Improving a minibinder against a Bacteroidales thioredoxin

The target, a Bacteroidales thioredoxin: MKKYFSFLPFFILAAIISCSNATSQDSDKGNGKSLAPSEKSSLVKKINTAIFKEKIFDFDVHKDWKFSGDKPCIVDFYADWCAPCRMIAPILDELSIKYEGKIDIYKVNIDYEKALAGAFGISSIPAVLFCPKDGKPSMANGALPKEDYEKAINEVLLIK

The starting design, a 63-residue minibinder: QYRYPDGFYVYYRNGLYYFYYKGMTYILSAKAPPEVRRLYEEARRGDPKAAEALRRKIFFRDQ

Structure prediction before any mutation:
Amino acid sequence: MKKYFSFLPFFILAAIISCSNATSQDSDKGNGKSLAPSEKSSLVKKINTAIFKEKIFDFDVHKDWKFSGDKPCIVDFYADWCAPCRMIAPILDELSIKYEGKIDIYKVNIDYEKALAGAFGISSIPAVLFCPKDGKPSMANGALPKEDYEKAINEVLLIK
Amino acid sequence: QYRYPDGFYVYYRNGLYYFYYKGMTYILSAKAPPEVRRLYEEARRGDPKAAEALRRKIFFRDQ
Repeated sequence: MKKYFSFLPFFILAAIISCSNATSQDSDKGNGKSLAPSEKSSLVKKINTAIFKEKIFDFDVHKDWKFSGDKPCIVDFYADWCAPCRMIAPILDELSIKYEGKIDIYKVNIDYEKALAGAFGISSIPAVLFCPKDGKPSMANGALPKEDYEKAINEVLLIK
Repeated sequence: QYRYPDGFYVYYRNGLYYFYYKGMTYILSAKAPPEVRRLYEEARRGDPKAAEALRRKIFFRDQ
């Protein structure tokens, strides 16, 4: 007796591909190979929940904020359908290069990381989390101009 | 800086407003429209209607 339940076997199909591979450009070899520092336009890293817990904050173990990272960081919570998120992405790309070695910049796609988005109560995006090395984090909700992100980096992440 | 009974407060530092509520600090742009900046200042000075309006604007954008 089986609970018809649910396992709808039908997941919606994935789309197909046909993408025949869009001959894209090689834009994406982010498979991590390049060992030499290239002239890249960004050091922003896309992370999942497991890496967030390891490098930033393990919200399953700690009830209060406890930063795990070595350097201050920013986490950009986004989704592919979010146009304002796409507007701030190049700003964060540029800032990741400008502040290389001083902060890390990560991004998290909330459609794939729902538990993490839920742990931070993300109800609108973009939501950009600022994690100082010491002290509690700050959040910027909504898109800000680049200058405001720079001020926040300096005041929240780099001031001692 | 005025601190409300529930622990909420707003402060300004070096070109940004900051709003603390329930364990998180939120960063607010000083480039917001003028009426929104007046709301930040009124909430910073202890006007409870401004504080409630600011919380609604930040957390419950209408939709």

Residues numbered above 63 belong to the target; lower numbers are the binder's unless marked otherwise. Structures and changes in binding are all computed, and none has been checked by measurement.

The site spans a target strand, Ser138 to Asn141, and a helix bearing Glu147, Asp148, Lys151, Ala152, Glu155 and Val156. In the starting design, the binder's third strand pairs with the target strand through backbone hydrogen bonds from Thr25 and Ile27 to Met139, while Leu16 and Tyr18 rest against the helix. Arg13 and Asn14 engage Glu155, Ser29 hydrogen-bonds to Asp148, and Lys31 forms a salt bridge with Glu147. Each variant is made from, and compared with, the best design so far, called the working design.

1. Should L16Y and K31L be made, predicted recognition of the target deteriorates sharply. Leu16 lies against Asp148, Lys151 and Ala152, where tyrosine may be too bulky, and leucine in loop position 31 cannot keep the salt bridge to Glu147. No reliable pose emerges, so either mutation could be responsible.

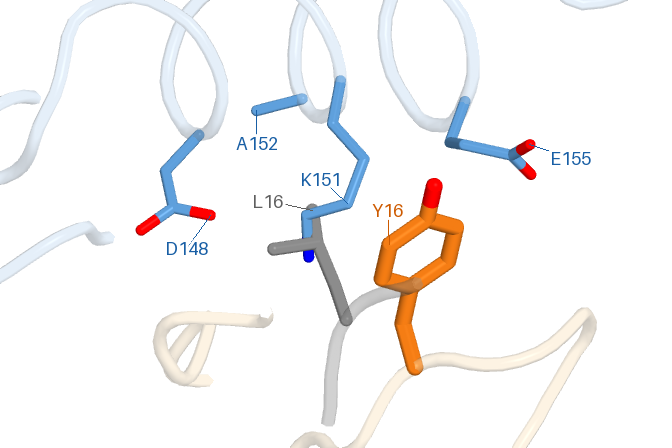
L16Y beside Asp148, Lys151, Ala152 and Glu155, with old side chains gray, new ones orange and target residues blue. Throughout, dashed lines are the polar contacts of just the one model drawn; the description keeps to bonds found in a majority of the models.

2. The N14D, Y26V variant's affinity is estimated to be far below the working design's. Asp14 loses the hydrogen bond to Glu155, plausibly because the two acids repel, and the smaller Val26 only grazes Met139. The binder shifts, and although Lys31 gains a salt bridge with Asp148, Met24 loses Met139.

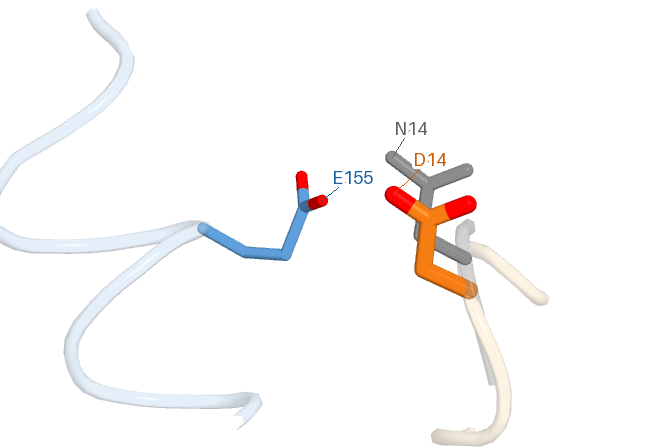
N14D beside Glu155.

3. M24A, T25A and F59H together are predicted to destabilize the complex greatly. Met24 covers Pro137, Ser138 and Met139, and Thr25 leans on Ser138; Phe59, in the second helix, only brushes Ser123. The variant has no dependable pose. Alanine can still form backbone hydrogen bonds, but probably offers less packing and weaker support for a strand.

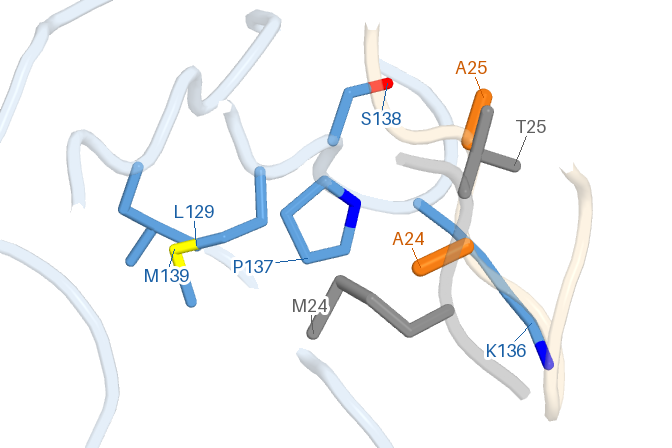
M24A and T25A overlaid on the earlier pose, near Pro137, Ser138 and Met139.

4. The R13K, Y26F, S29N variant is compared with the working design, and its modelled binding is judged worse. In a shifted pose, Lys13 keeps the Glu155 salt bridge but approaches the like-charged Lys160. Phe26 adds Asn141 and the target's Phe11 to its Met139 contact, while Asn29 trades the Asp148 hydrogen bond for contact with Leu144. The polar costs may outweigh the added packing.

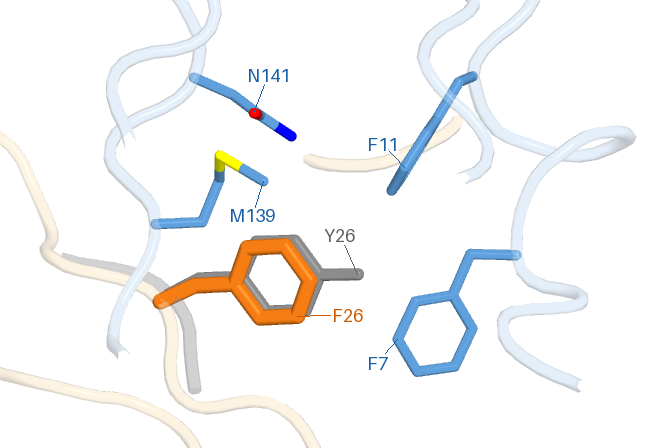
Y26F in the new pose, with the target's Phe7, Phe11, Met139 and Asn141.

5. The I27D, K31R variant is expected to bind far less tightly than the working design. Ile27 sits among Phe130, Ser138, Met139 and Ala140, and the variant cannot be placed with confidence. Arginine preserves the charge at 31, so burying an acid in this largely nonpolar patch is the likelier cause.

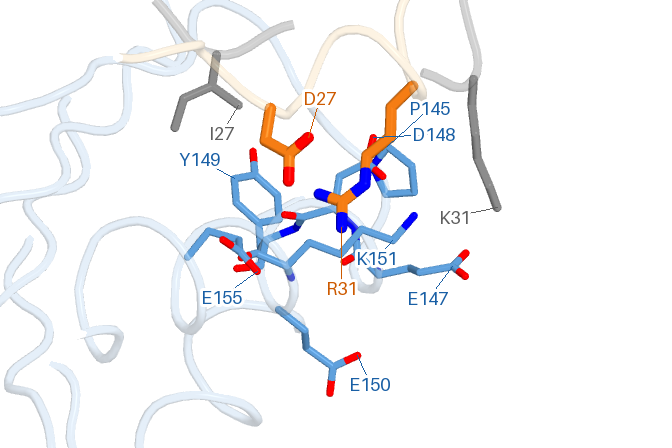
I27D and K31R overlaid on the earlier pose, with Glu147, Asp148, Lys151 and Glu155.

6. With L16M and Y26R, predicted recognition falls steeply. Met16 keeps Asp148 and Lys151 but loses Ala152, and Arg26 gives up Met139 for a hydrogen bond to Asn141. Two flexible side chains each surrender a nonpolar contact, which the new bond apparently cannot repay.

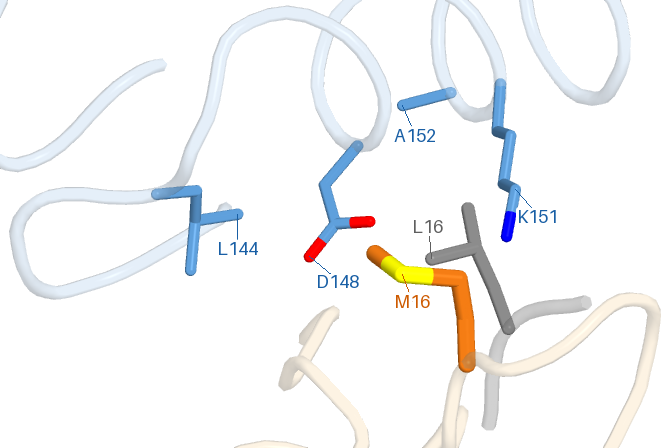
L16M beside Leu144, Asp148, Lys151 and Ala152.

7. The L16I, K31N variant's estimated affinity is higher than the working design's. Ile16 leaves Asp148 and Ala152 to lie against Lys151 and Glu155, and its branched side chain is well suited to a strand. Asn31 exchanges the Glu147 salt bridge for contact with Pro145 and a hydrogen bond to Asp148, which also gains one from the Ala30 backbone. The loop may thus be better anchored, though the credit cannot be divided. Both mutations are carried forward.

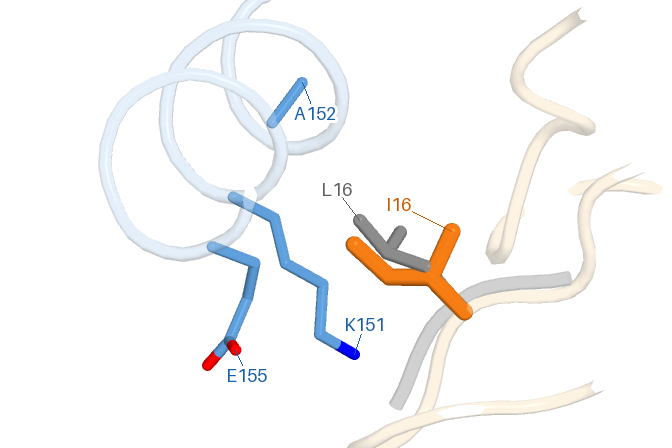
L16I in the new pose, with Lys151, Ala152 and Glu155.

8. F19L, Y21D and R38K together are computed to stabilize the complex. Positions 19 and 21 lie in the second strand and 38 in the first helix, and none touches the target steadily before or after. The pose shifts, but the contacts do not explain the gain. All three join the working design.

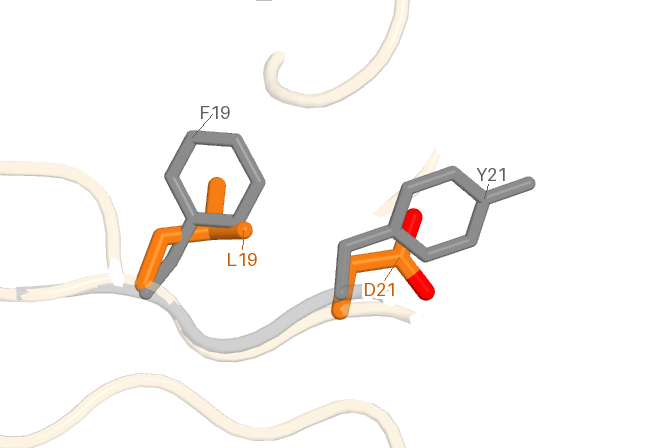
F19L and Y21D, with no target residue close enough to draw.

9. For the G15M, Y18F, Y26F variant, modelled binding is judged much worse. In the working design, Gly15 hydrogen-bonds through its backbone to Lys151, Tyr18 meets Val156, and Tyr26 covers Met139 and Asn141. No trustworthy pose remains. The loop may need glycine's flexibility, although the two lost hydroxyls could also matter.

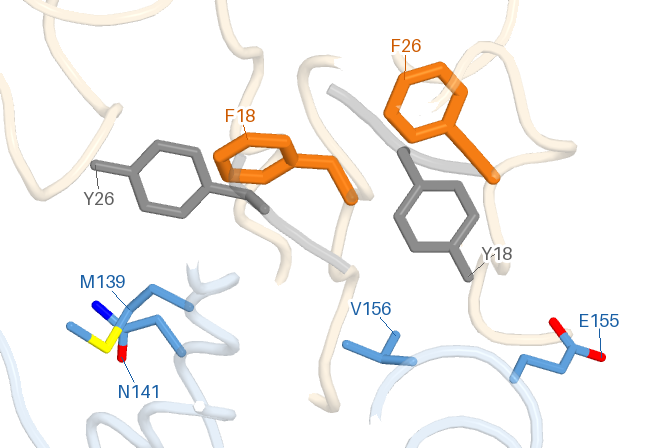
Y18F and Y26F near Met139, Asn141, Glu155 and Val156.

10. The I16V, Y18S variant is predicted to bind much more loosely than the working design. Val16 retains Lys151 and Glu155, whereas Ser18 no longer reaches Val156. Gly15 also loses its hydrogen bond, and Met24 lifts off Pro137 and Ser138. Removing the ring at 18 looks like the larger cost.

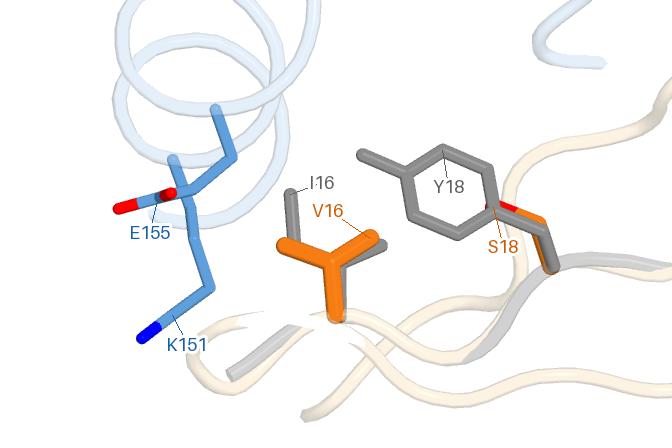
I16V and Y18S in the new pose, with Lys151 and Glu155.

11. Should N31Q and D62L be made, expected recognition deteriorates greatly. Gln31 still touches Pro145 but loses the hydrogen bond to Asp148, suggesting that one extra methylene misplaces the amide. Loop position 62 has no steady target contact in either form, though an indirect effect is possible.

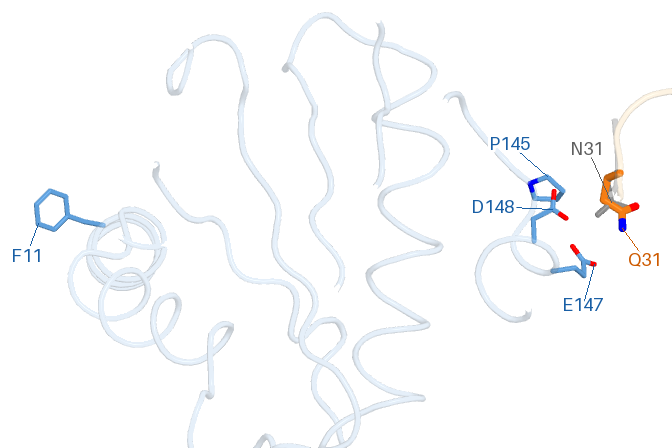
N31Q beside Pro145, Glu147 and Asp148.

12. The T25N, I27F variant's affinity is estimated to be far below the working design's. Both positions pair with the Met139 backbone, and Ile27 now nestles against Phe130, Ser138 and Ala152. With the variant's placement uncertain, one can only infer that asparagine supports the strand poorly or that phenylalanine overfills the space.

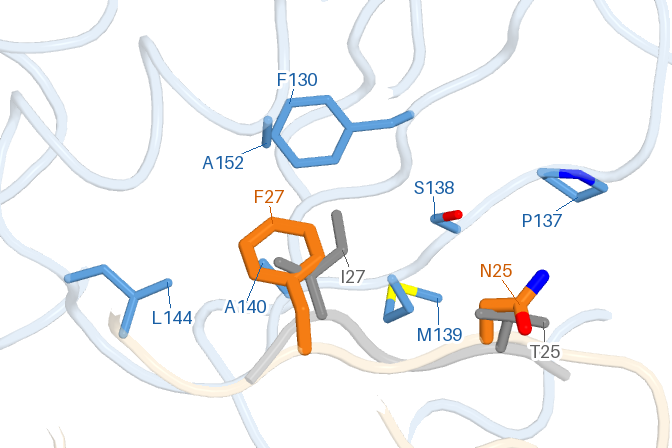
I27F and T25N near Phe130, Ser138, Met139 and Ala152.

13. N14Y, A30K and P33I together are predicted to destabilize the complex severely. Tyrosine replaces the amide that bonds to Glu155, while the other mutations may reshape the loop that presents the Ala30 backbone to Asp148, though Pro33 itself has no steady contact. Without a reliable pose, these effects cannot be separated.

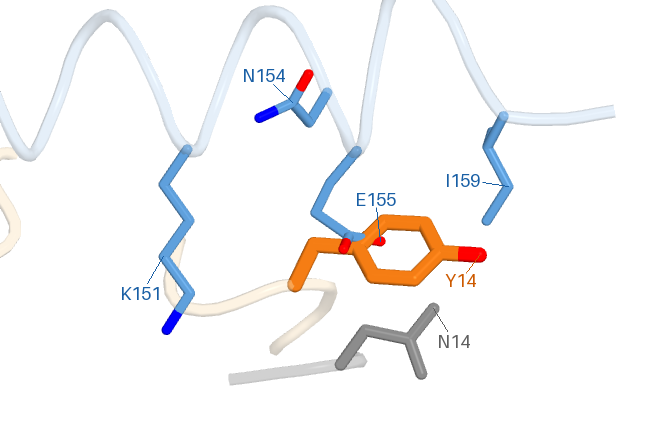
N14Y overlaid on the earlier pose, near Lys151, Asn154 and Glu155.

14. The N31Y, F60D, D62L variant's computed binding is judged far worse than the working design's. Of the three original residues, only Asn31 holds the target steadily. The variant finds no convincing pose, perhaps because a large ring cannot reproduce asparagine's fit against Pro145 and Asp148.

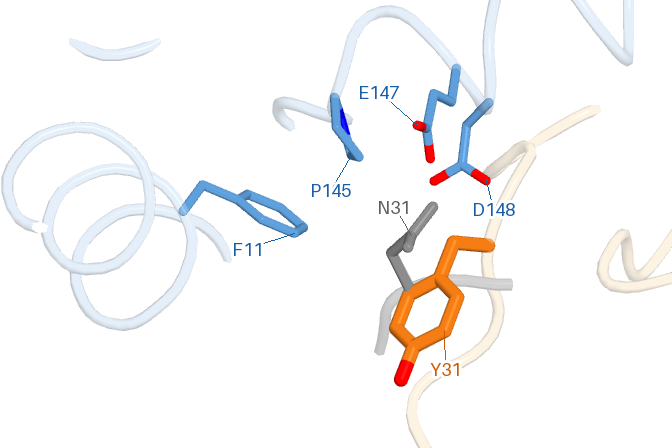
N31Y overlaid on the earlier pose, near Pro145, Glu147 and Asp148.

15. The I27Y, D62L variant is expected to bind far less tightly, and it too lacks a dependable pose. Like phenylalanine, tyrosine may crowd the space that Ile27 occupies beside Phe130 and Ala152. D62L has appeared only in losing variants, however, so it cannot be cleared.

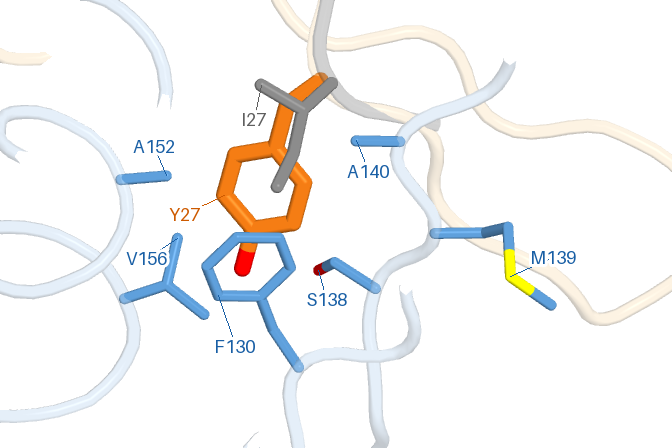
I27Y overlaid on the earlier pose, near Phe130, Met139 and Ala152.

16. With I16L and D21Y, which restore two starting residues, predicted recognition declines. Leu16 returns to Asp148, Lys151 and Ala152, while position 21 stays clear of the target. As the binder shifts, Arg13 regains its Glu155 salt bridge and Ile27 regains Ala140, but Gly15 loses Lys151. Recovering contacts does not guarantee a better design.

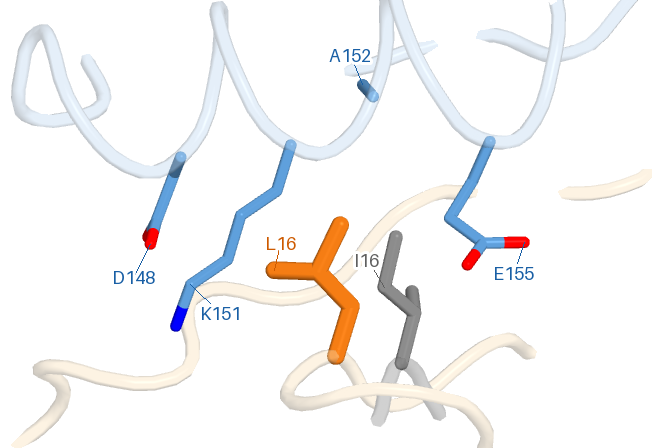
I16L beside Asp148, Lys151, Ala152 and Glu155.

17. The R13F, F60W variant's estimated affinity is lower than the working design's. Neither position, in the first strand and second helix respectively, has a steady target contact before or after. The pose moves and Ile27 loses Ala152, so the cost is probably indirect.

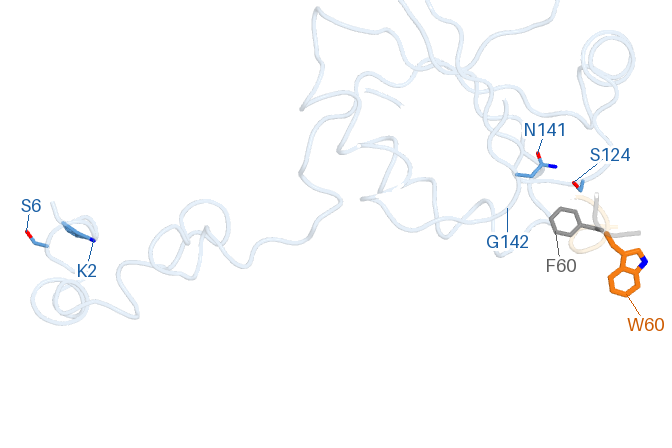
F60W near Ser124, Asn141 and Gly142.

18. V36R and F59V together are computed to stabilize the complex. Position 36, in the first helix, remains out of contact. Val59 lightly touches Ser123 and Asn141, where Phe59 had no steady contact, and Met24 loses Pro137. These small changes do not account for the gain. Both mutations are kept.

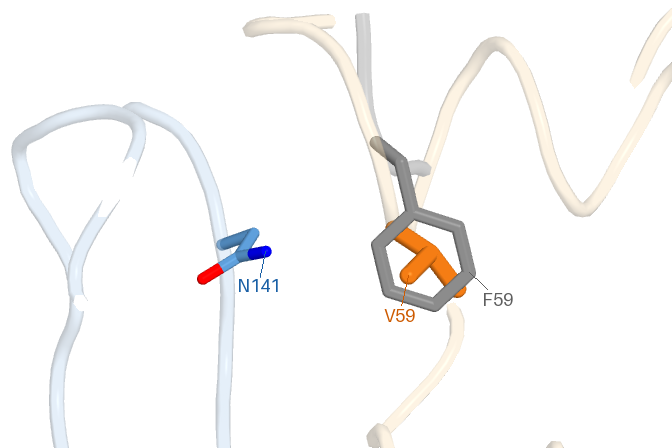
F59V beside Asn141.

The best design overall carries L16I, F19L, Y21D, K31N, V36R, R38K and F59V. It has a confidently modelled interface and is predicted to bind far better than the starting design.

Its sequence: QYRYPDGFYVYYRNGIYYLYDKGMTYILSANAPPERRKLYEEARRGDPKAAEALRRKIVFRDQ

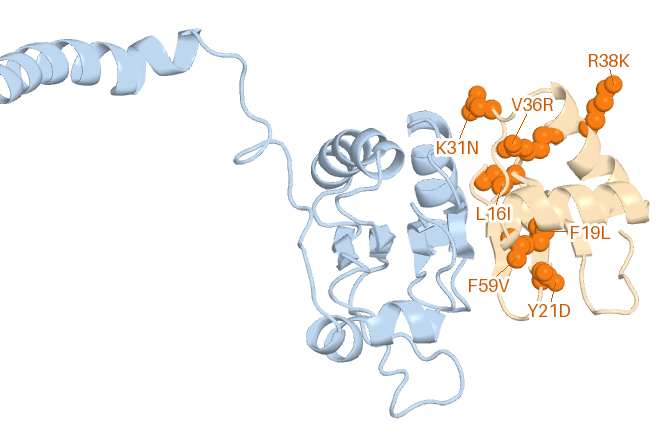
The final complex, with the target pale blue, the binder pale orange and the mutated side chains as orange spheres.

Every variant combines mutations, so preferences at single positions are inferences. The predictions favor a binder strand paired with Met139, using the branched Thr25 and Ile27, with Met24 and Tyr26 covering the target strand and the Ile58 backbone bonding to Asn141. Along the target helix, they favor a branched aliphatic residue at 16 against Lys151 and Glu155, and a ring at 18 against Val156. Small loop residues supply the hydrogen bonds: Asn14 to Glu155, the Gly15 backbone to Lys151, and Ser29, the Ala30 backbone and Asn31 to Asp148. The starting salt bridges appear dispensable, and mutations away from the interface can help.

The predictions argue against a charge or ring at 27, an acid facing Glu155, trimming the side chains at 18 and 24 to 26, and replacing Gly15 or Asn31 with anything larger.